# Side chains at the interface between a minibinder and an SCP2 domain

The target, an SCP2 domain-containing protein from Oceanospirillales: MSEAITVSRVIEKLSSRFIAKNSVDINSTYQFQLHDAEDFYFTIANQSLLVETGNHSDPDITLILDSETFIRVVTGEQDGMSAFLKGQLRAEGNVMLATKLGKFFSKEKQS

The starting design, an 80-residue minibinder: SAADEALIDRLEELAEMAQRLRRKMAREGVDPEHRDFISVMLRYVEEQVDELERRIGGGNPRVKRIRRRARRVKRKLDAQ

A model of the two together, with the target as the first chain:
């Protein structure tokens, strides 16, 4: 088993890193479509987080990327804009919601 | 090269996205966080265009158009 962080492990930790006070007035669903792993989405409403595997029927924003890029972006190892310019990340839907993604989870690097 | 063409495609998309977001913000009201995001997008475009022109020279018409659009969006954003 390599020392690489897996998408499943990151998803399991999302709830523990969720910063509810930064989600006041947020009612949005973020869909993640992963090229090489299970798709998942999270829904933020009423200062709460729900994480589900699979695909939501009507997400507000969809982010398309591979698992390695997802992990680097959510752990802060790679800037999301850099990933977009390299063609490693695509966004569809209400892209203004992407500006809020960095506020919802603590920015601790994994080592 | 193919890598340069792909980068130009992404920069064109980023500049166009910045323009659409600025226009939406102008119509629907200023949100400082979204203003900051547009500024970051434009900074990335300008920096990457500068780097690209150092590699391939300043004659590429697509790159010139990207720079002009980014600077126009920046001016309008600053005027808001």
């Amino acid at each position: 088993m390599s020392e690489a962080i897996t998408v499943s492990r990151v998803i399991e930790k999302l709830s523990s890193r969720f910063i509810a006070k930064n989600s006041v007035d947020i009612n949005s669903t973020y869909q993640f479509q992963l090229h090489d792993a299970e798709d998942f989405y999270f829904t933020i409403a009423n200062q709460s987080l729900l994480v589900e595997t699979g695909n939501h029927s009507d997400p507000d924003i969809t982010l398309i990327l591979d698992s390695e890029t997802f992990i680097r972006v959510v752990t802060g190892e790679q800037d999301g804009m850099s990933a977009f310019l390299k063609g490693q990340l695509r966004a569809e839907g209400n892209v203004m919601l992407a500006t809020k993604l960095g506020k919802f989870f603590s920015k601790e690097k994994q080592s | 090269s193919a890598a340069d063409e792909a980068l130009i495609d992404r920069l064109e998309e980023l500049a166009e996205m910045a323009q659409r977001l600025r226009r939406k913000m102008a119509r629907e009201g200023v949100d400082p966080e979204h203003r900051d995001f547009i500024s970051v997008m434009l900074r990335y475009v300008e920096e990457q265009v500068d780097e690209l022109e150092r590699r391939i020279g300043g004659g590429n018409p697509r790159v010139k158009r990207i720079r002009r659009r980014a600077r126009r969006v920046k001016r309008k954003l600053d005027a808001q």

The site centred on target helix residues M81, F84, L85, V95, M96 and T99, a largely nonpolar surface bordered by charges. The binder faced it with positions 10, 11, 13, 14, 17 and 21 on helix 1, and 33, 34, 37, 41 and 44 on helix 2. All structures and outcomes here were predicted by a model, and none was tested in the laboratory.

## 1. M41->Y

With M41->Y in helix 2, the design was predicted to bind far more weakly than the start. Methionine had rested against target M81, whereas the variant could not be placed with confidence. A rigid, bulky ring may have fitted poorly where a flexible chain had been.

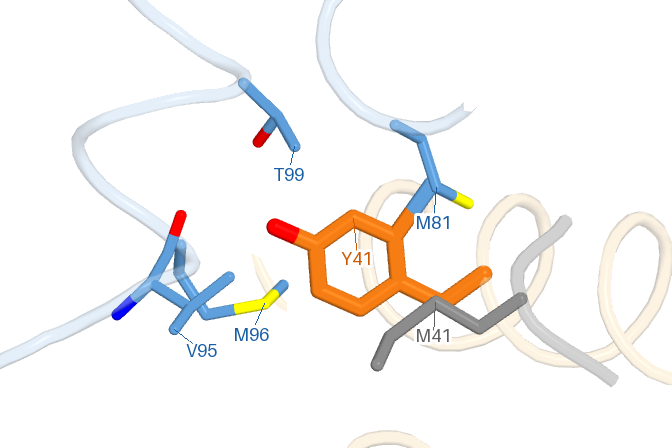
M41->Y, with the old side chain in gray, the new one in orange, and target M81, V95, M96 and T99 in blue. Dashes in these pictures mark polar contacts in a single prediction; a bond that most other predictions lack is treated as absent in the text.

## 2. E13->M and L14->D

Together, E13->M and L14->D in helix 1 were expected to hurt badly. E13 had touched target F84 and formed a salt bridge with target R90, while L14 had covered target M81, F84 and L85. No reliable complex emerged. Burying aspartate against nonpolar groups is usually costly, although neither mutation was tried alone.

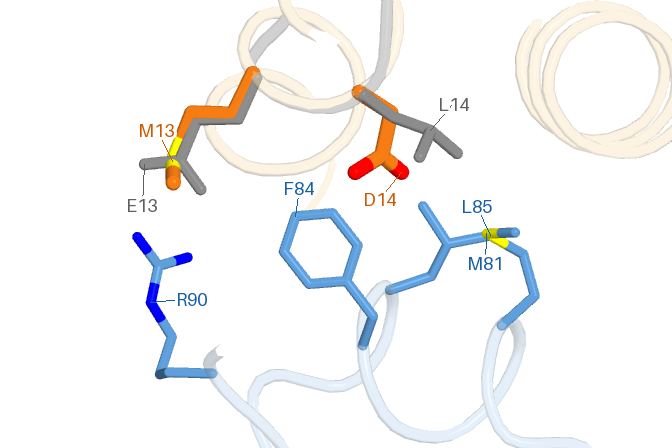
L14->D and E13->M, overlaid on the earlier pose, with target M81, F84, L85 and R90.

## 3. R10->W and Y44->V

The design with R10->W and Y44->V, one in each helix, was far less likely to bind, by the model. R10 had lain against target L85, and Y44 had contacted target M81 and hydrogen-bonded to target D79. The variant's placement was too uncertain to reveal a cause, and the start remained the best design so far.

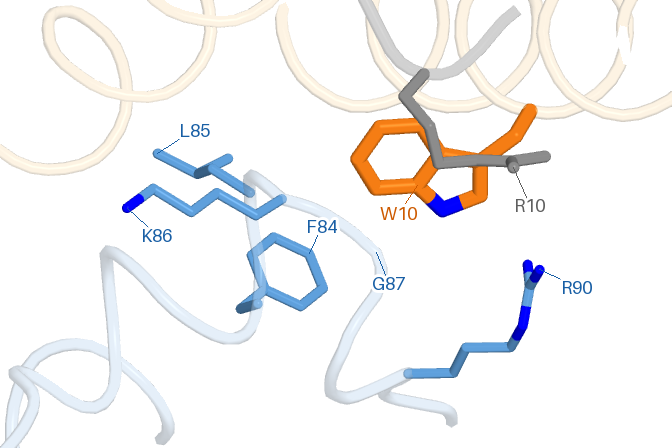
R10->W beside target F84, L85, K86, G87 and R90.

## 4. R10->N and L21->E

The helix 1 pair R10->N and L21->E was predicted to be helpful. N10 kept the contact with target L85, added a hydrogen bond to its backbone and removed a positive charge near target R90. Position 21 shifted from target M96 to V95, and binder F37 lost touch with target M81. Either mutation could have supplied the gain, and both were carried forward.

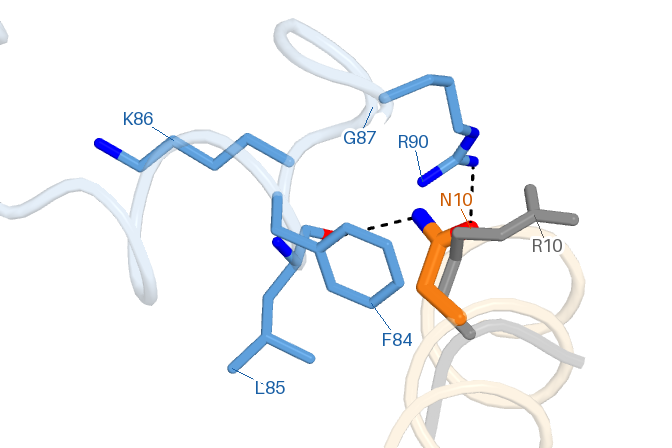
R10->N beside target F84, L85, K86, G87 and R90.

## 5. E33->I

E33->I in helix 2 was expected to give a much weaker binder than design 4. Glutamate had formed a salt bridge with target K100, which isoleucine cannot do, and the model found no convincing arrangement for the variant. That charge pair may have helped to position helix 2.

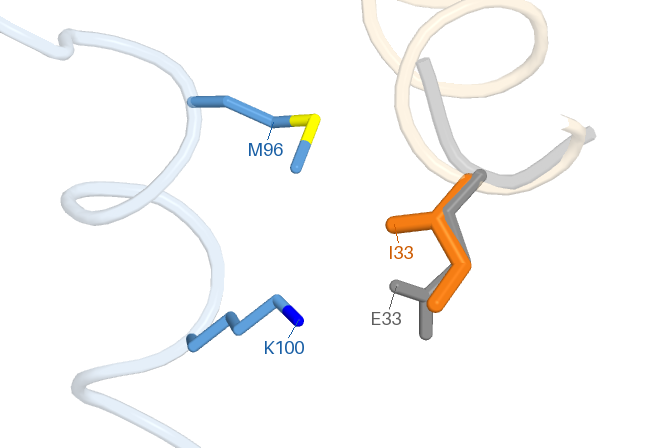
E33->I, overlaid on the earlier pose, with target M96 and K100.

## 6. E21->R

Reversing a helix 1 charge with E21->R was predicted to be very harmful. E21 had leaned on target V95, and the arginine variant had no dependable binding geometry. Either length or charge could have mattered, and the old contact did not explain which.

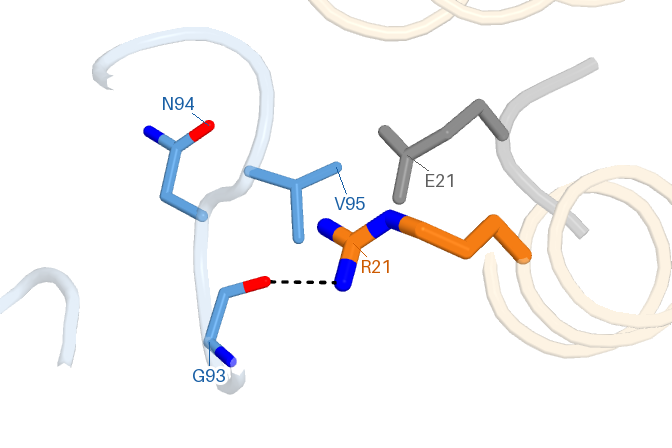
E21->R near target G93, N94 and V95.

## 7. Y44->F

Y44->F in helix 2 was predicted to be harmless, but no improvement. Removing the hydroxyl ended the hydrogen bond to target D79, while the ring stayed on target M81 and L85. Binder L7 and Q48 reached target L85 as binder L14 left it. The ring seemed to matter more than its hydroxyl, and Y44 was retained.

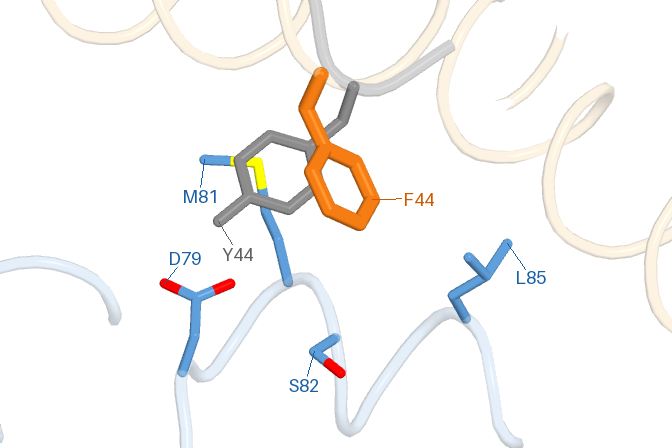
Y44->F among target D79, M81, S82 and L85.

## 8. L11->M and E21->A

With L11->M and E21->A in helix 1, the design was predicted to bind much more weakly. L11 had met target L85 and E21 had met target V95, but their replacements could not be located reliably. Alanine may have been too short to reach, though its effect could not be separated from methionine's.

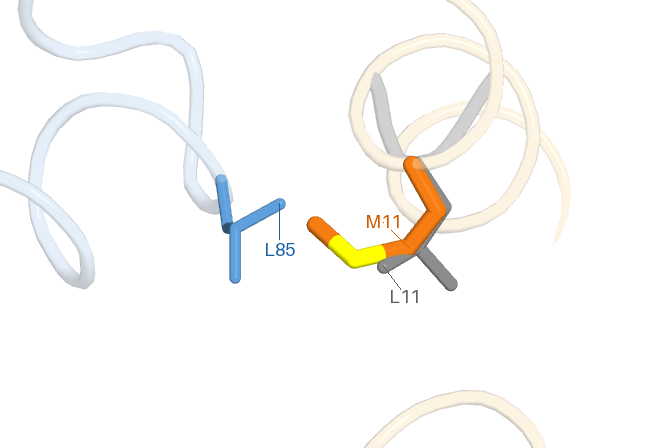
L11->M, overlaid on the earlier pose, with target L85.

## 9. F37->Y

F37->Y in helix 2 was expected to hurt. Phenylalanine had nestled against target V95, M96 and T99, and tyrosine traded the first of these for target K100. Other contacts shifted too, with binder Y44 leaving target L85. A hydroxyl perhaps suited this mostly nonpolar spot poorly.

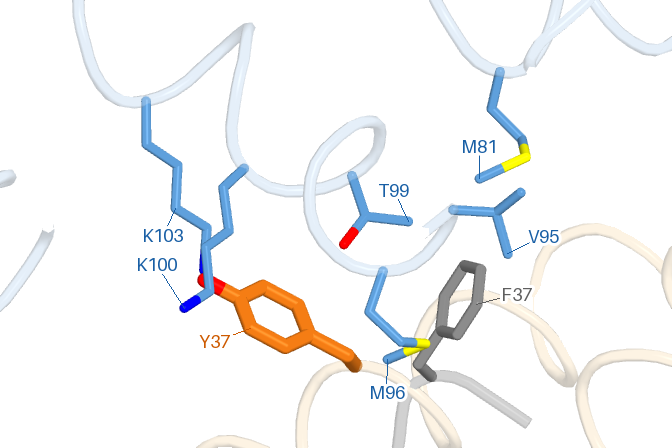
F37->Y among target M81, V95, M96, T99, K100 and K103.

## 10. E33->K

By the model, E33->K made the design far less likely to bind. It replaced the helix 2 salt bridge partner of target K100 with a like charge, and no trustworthy complex resulted. Taken with the isoleucine result, this suggested that the negative charge was useful.

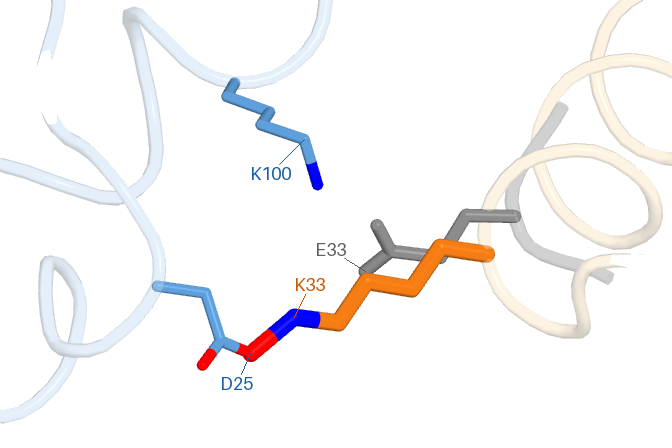
E33->K with target D25 and K100.

## 11. N10->H

The design with N10->H in helix 1 was predicted to bind more tightly than design 4. Histidine kept asparagine's hydrogen bond to the backbone of target L85, added one to the backbone of target G87, and lay against target K86 and G87. This fit to the start of a loop plausibly explained the gain.

Packing also shifted toward helix 2. Binder F37 gained target M81 and F84, and binder V40 gained target M81, while binder L11, E13 and L14 lost target L85, F84 and M81, respectively. This became the best design so far.

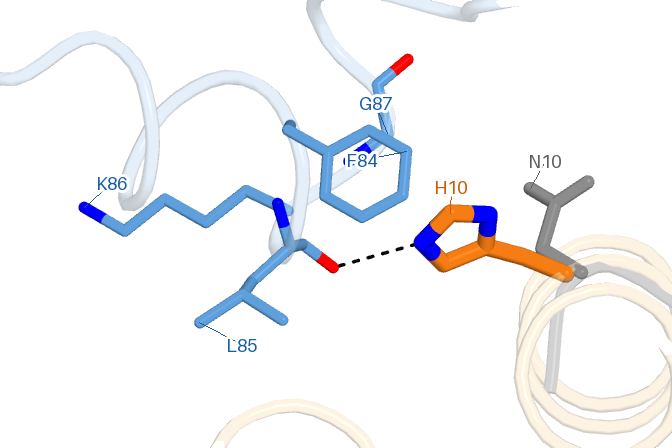
N10->H, with the old binder overlaid on the new pose, beside target F84, L85, K86 and G87.

## 12. F37->W

F37->W was expected to give a weaker binder than design 11. Tryptophan kept phenylalanine's contacts with target M81, F84, M96 and T99 and added V95, but binder H10 lost target K86. The larger ring may have nudged the binder out of its best seating.

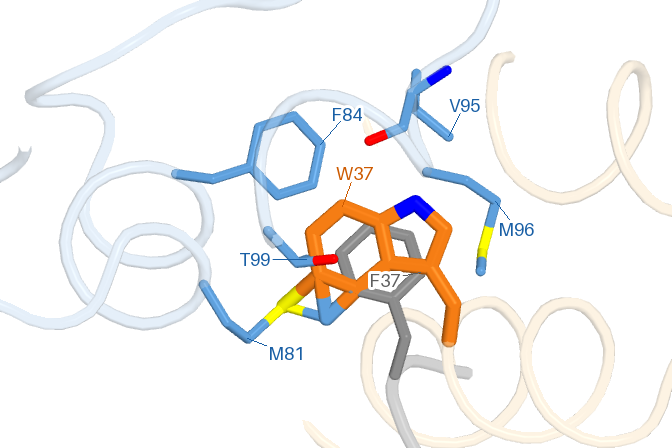
F37->W among target M81, F84, V95, M96 and T99.

## 13. F37->P

F37->P was predicted to be severely harmful. Of phenylalanine's partners, proline reached only target T99, and binder H10 lost its hydrogen bond to target G87. Proline is small and lacks a backbone NH, so it probably both uncovered the nonpolar patch and disturbed helix 2.

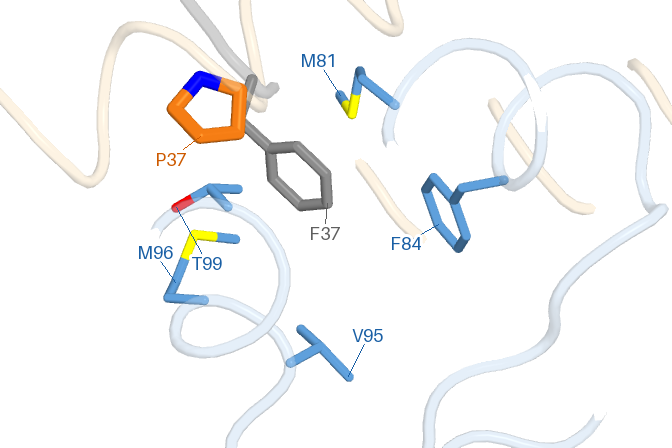
F37->P among target M81, F84, V95, M96 and T99.

## 14. F37->L

With F37->L, the design was predicted to bind about as tightly as before. Leucine lost target F84 but still covered target M81, M96 and T99. A medium-sized nonpolar side chain apparently sufficed without being aromatic. Design 11, with F37, stayed the best design so far.

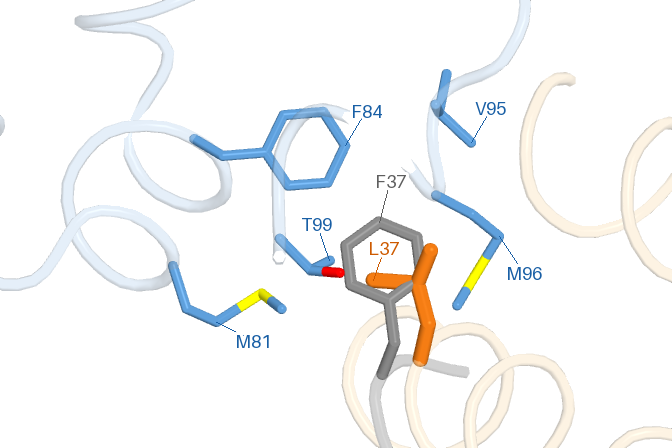
F37->L among target M81, F84, V95, M96 and T99.

## 15. L14->R and E21->D

Combining L14->R and E21->D in helix 1 was expected to hurt greatly. Arginine kept leucine's contact with target F84 and hydrogen-bonded to its backbone, while the shorter aspartate lost target V95 and found no lasting partner. A charge beside the nonpolar patch, the lost reach, or both could have been responsible.

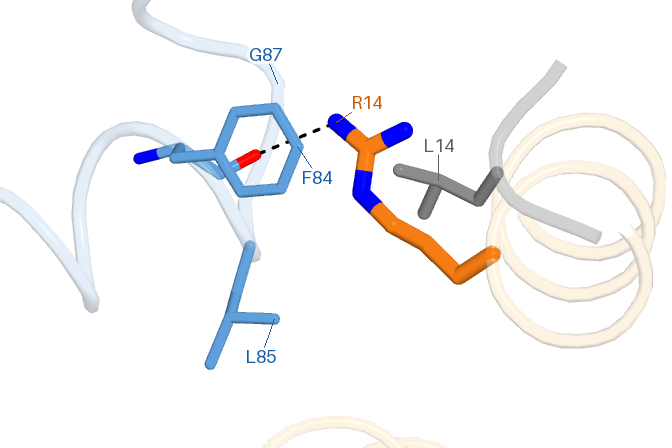
L14->R beside target F84, L85 and G87.

## 16. H34->M and M41->D

The helix 2 mutations H34->M and M41->D left the design much less likely to bind, by the model. H34 had sat against target M96 and M41 against target F84, and the variant's placement was uncertain. A carboxylate facing an aromatic ring was a plausible cause, but neither mutation was isolated.

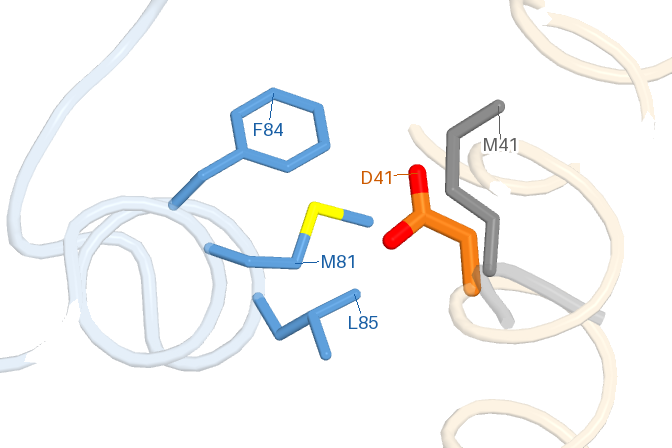
M41->D, overlaid on the earlier pose, with target M81, F84 and L85.

## 17. E13->R

E13->R in helix 1 was expected to give a stronger binder than design 11. By this stage glutamate only grazed target R90, so little pairing was sacrificed. Arginine, however, put a like charge near that residue, and the contacts did not explain the gain. R13 was carried forward.

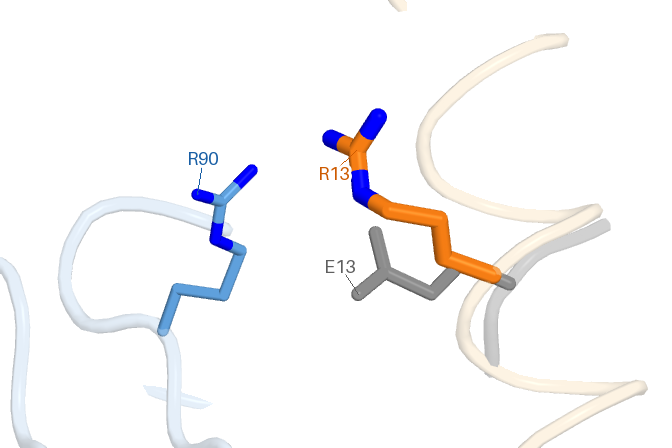
E13->R beside target R90.

## 18. R13->E and H34->L

With R13->E in helix 1 and H34->L in helix 2, the design was predicted to bind far more weakly than design 17. Salt bridges formed from binder E13 to target R90 and from binder E33 to target K103, and leucine kept histidine's contact with target M96. Yet binder H10 lost target K86, and binder V40 lost target L85. Undoing the previous mutation probably explained part of the loss, and leucine may have added to it.

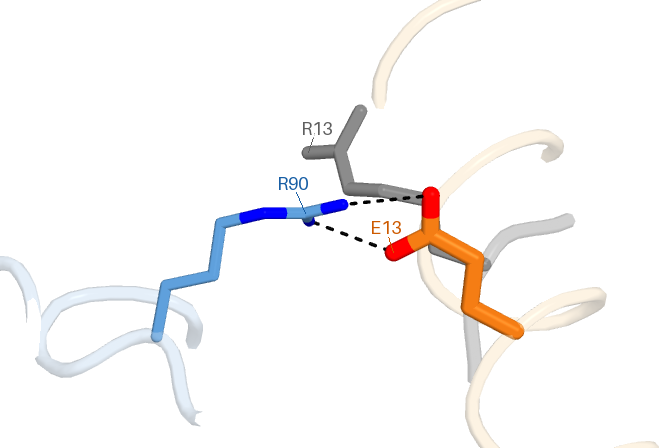
R13->E beside target R90.

## 19. H10->T

H10->T in helix 1 was predicted to be highly harmful. Histidine had hydrogen-bonded to the backbone of target L85 and G87, whereas the threonine variant had no well-defined place on the target. Its short, branched side chain probably could not reach the backbone as histidine and asparagine had.

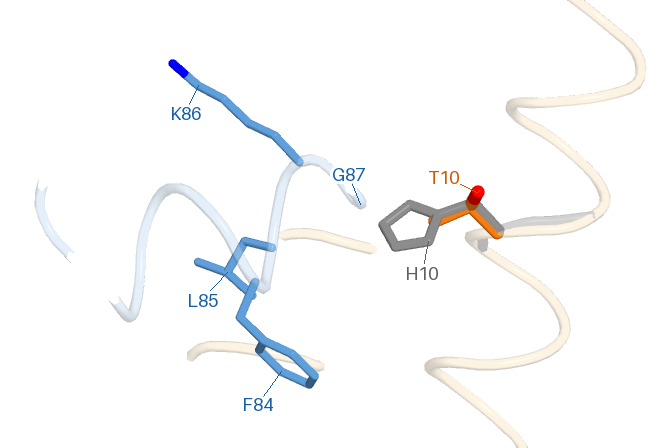
H10->T, overlaid on the earlier pose, with target F84, L85, K86 and G87.

## The best design and what the target favored

Design 17 was the best overall and was expected to be a far stronger binder than the start, from which it differed by R10->H, E13->R and L21->E.

Its sequence: SAADEALIDHLERLAEMAQRERRKMAREGVDPEHRDFISVMLRYVEEQVDELERRIGGGNPRVKRIRRRARRVKRKLDAQ

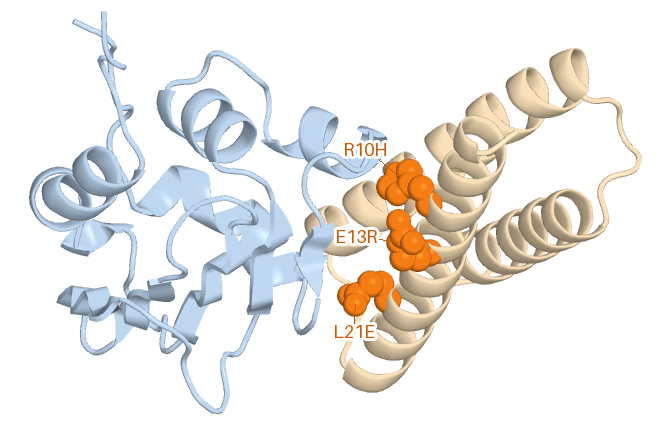
The final complex, with the target in pale blue, the binder in pale orange and the side chains that differ from the start as orange spheres.

In this confidently modelled interface, binder L14, M17, F37, V40, M41 and Y44 covered the target's nonpolar patch. The predictions favored phenylalanine or leucine at binder position 37 over tyrosine, tryptophan and especially proline. They preferred methionine to tyrosine at 41 and accepted tyrosine or phenylalanine at 44. Designs with a charge at 14 or 41 fared poorly, though each carried a second mutation.

Around that core, the predictions favored histidine at binder position 10, where it hydrogen-bonded to the target backbone, ahead of asparagine and far ahead of threonine. They preferred glutamate to arginine at 21, beside target V95, but arginine to glutamate at 13, despite nearby target R90. At 33 they favored glutamate over isoleucine or lysine, although its salt bridge was not among the final contacts. Binder H34 on target M96 and a hydrogen bond from binder K24 to target N94 completed the rim. Overall, the predictions favored a nonpolar core without excess bulk, edged by polar side chains long enough to reach the target.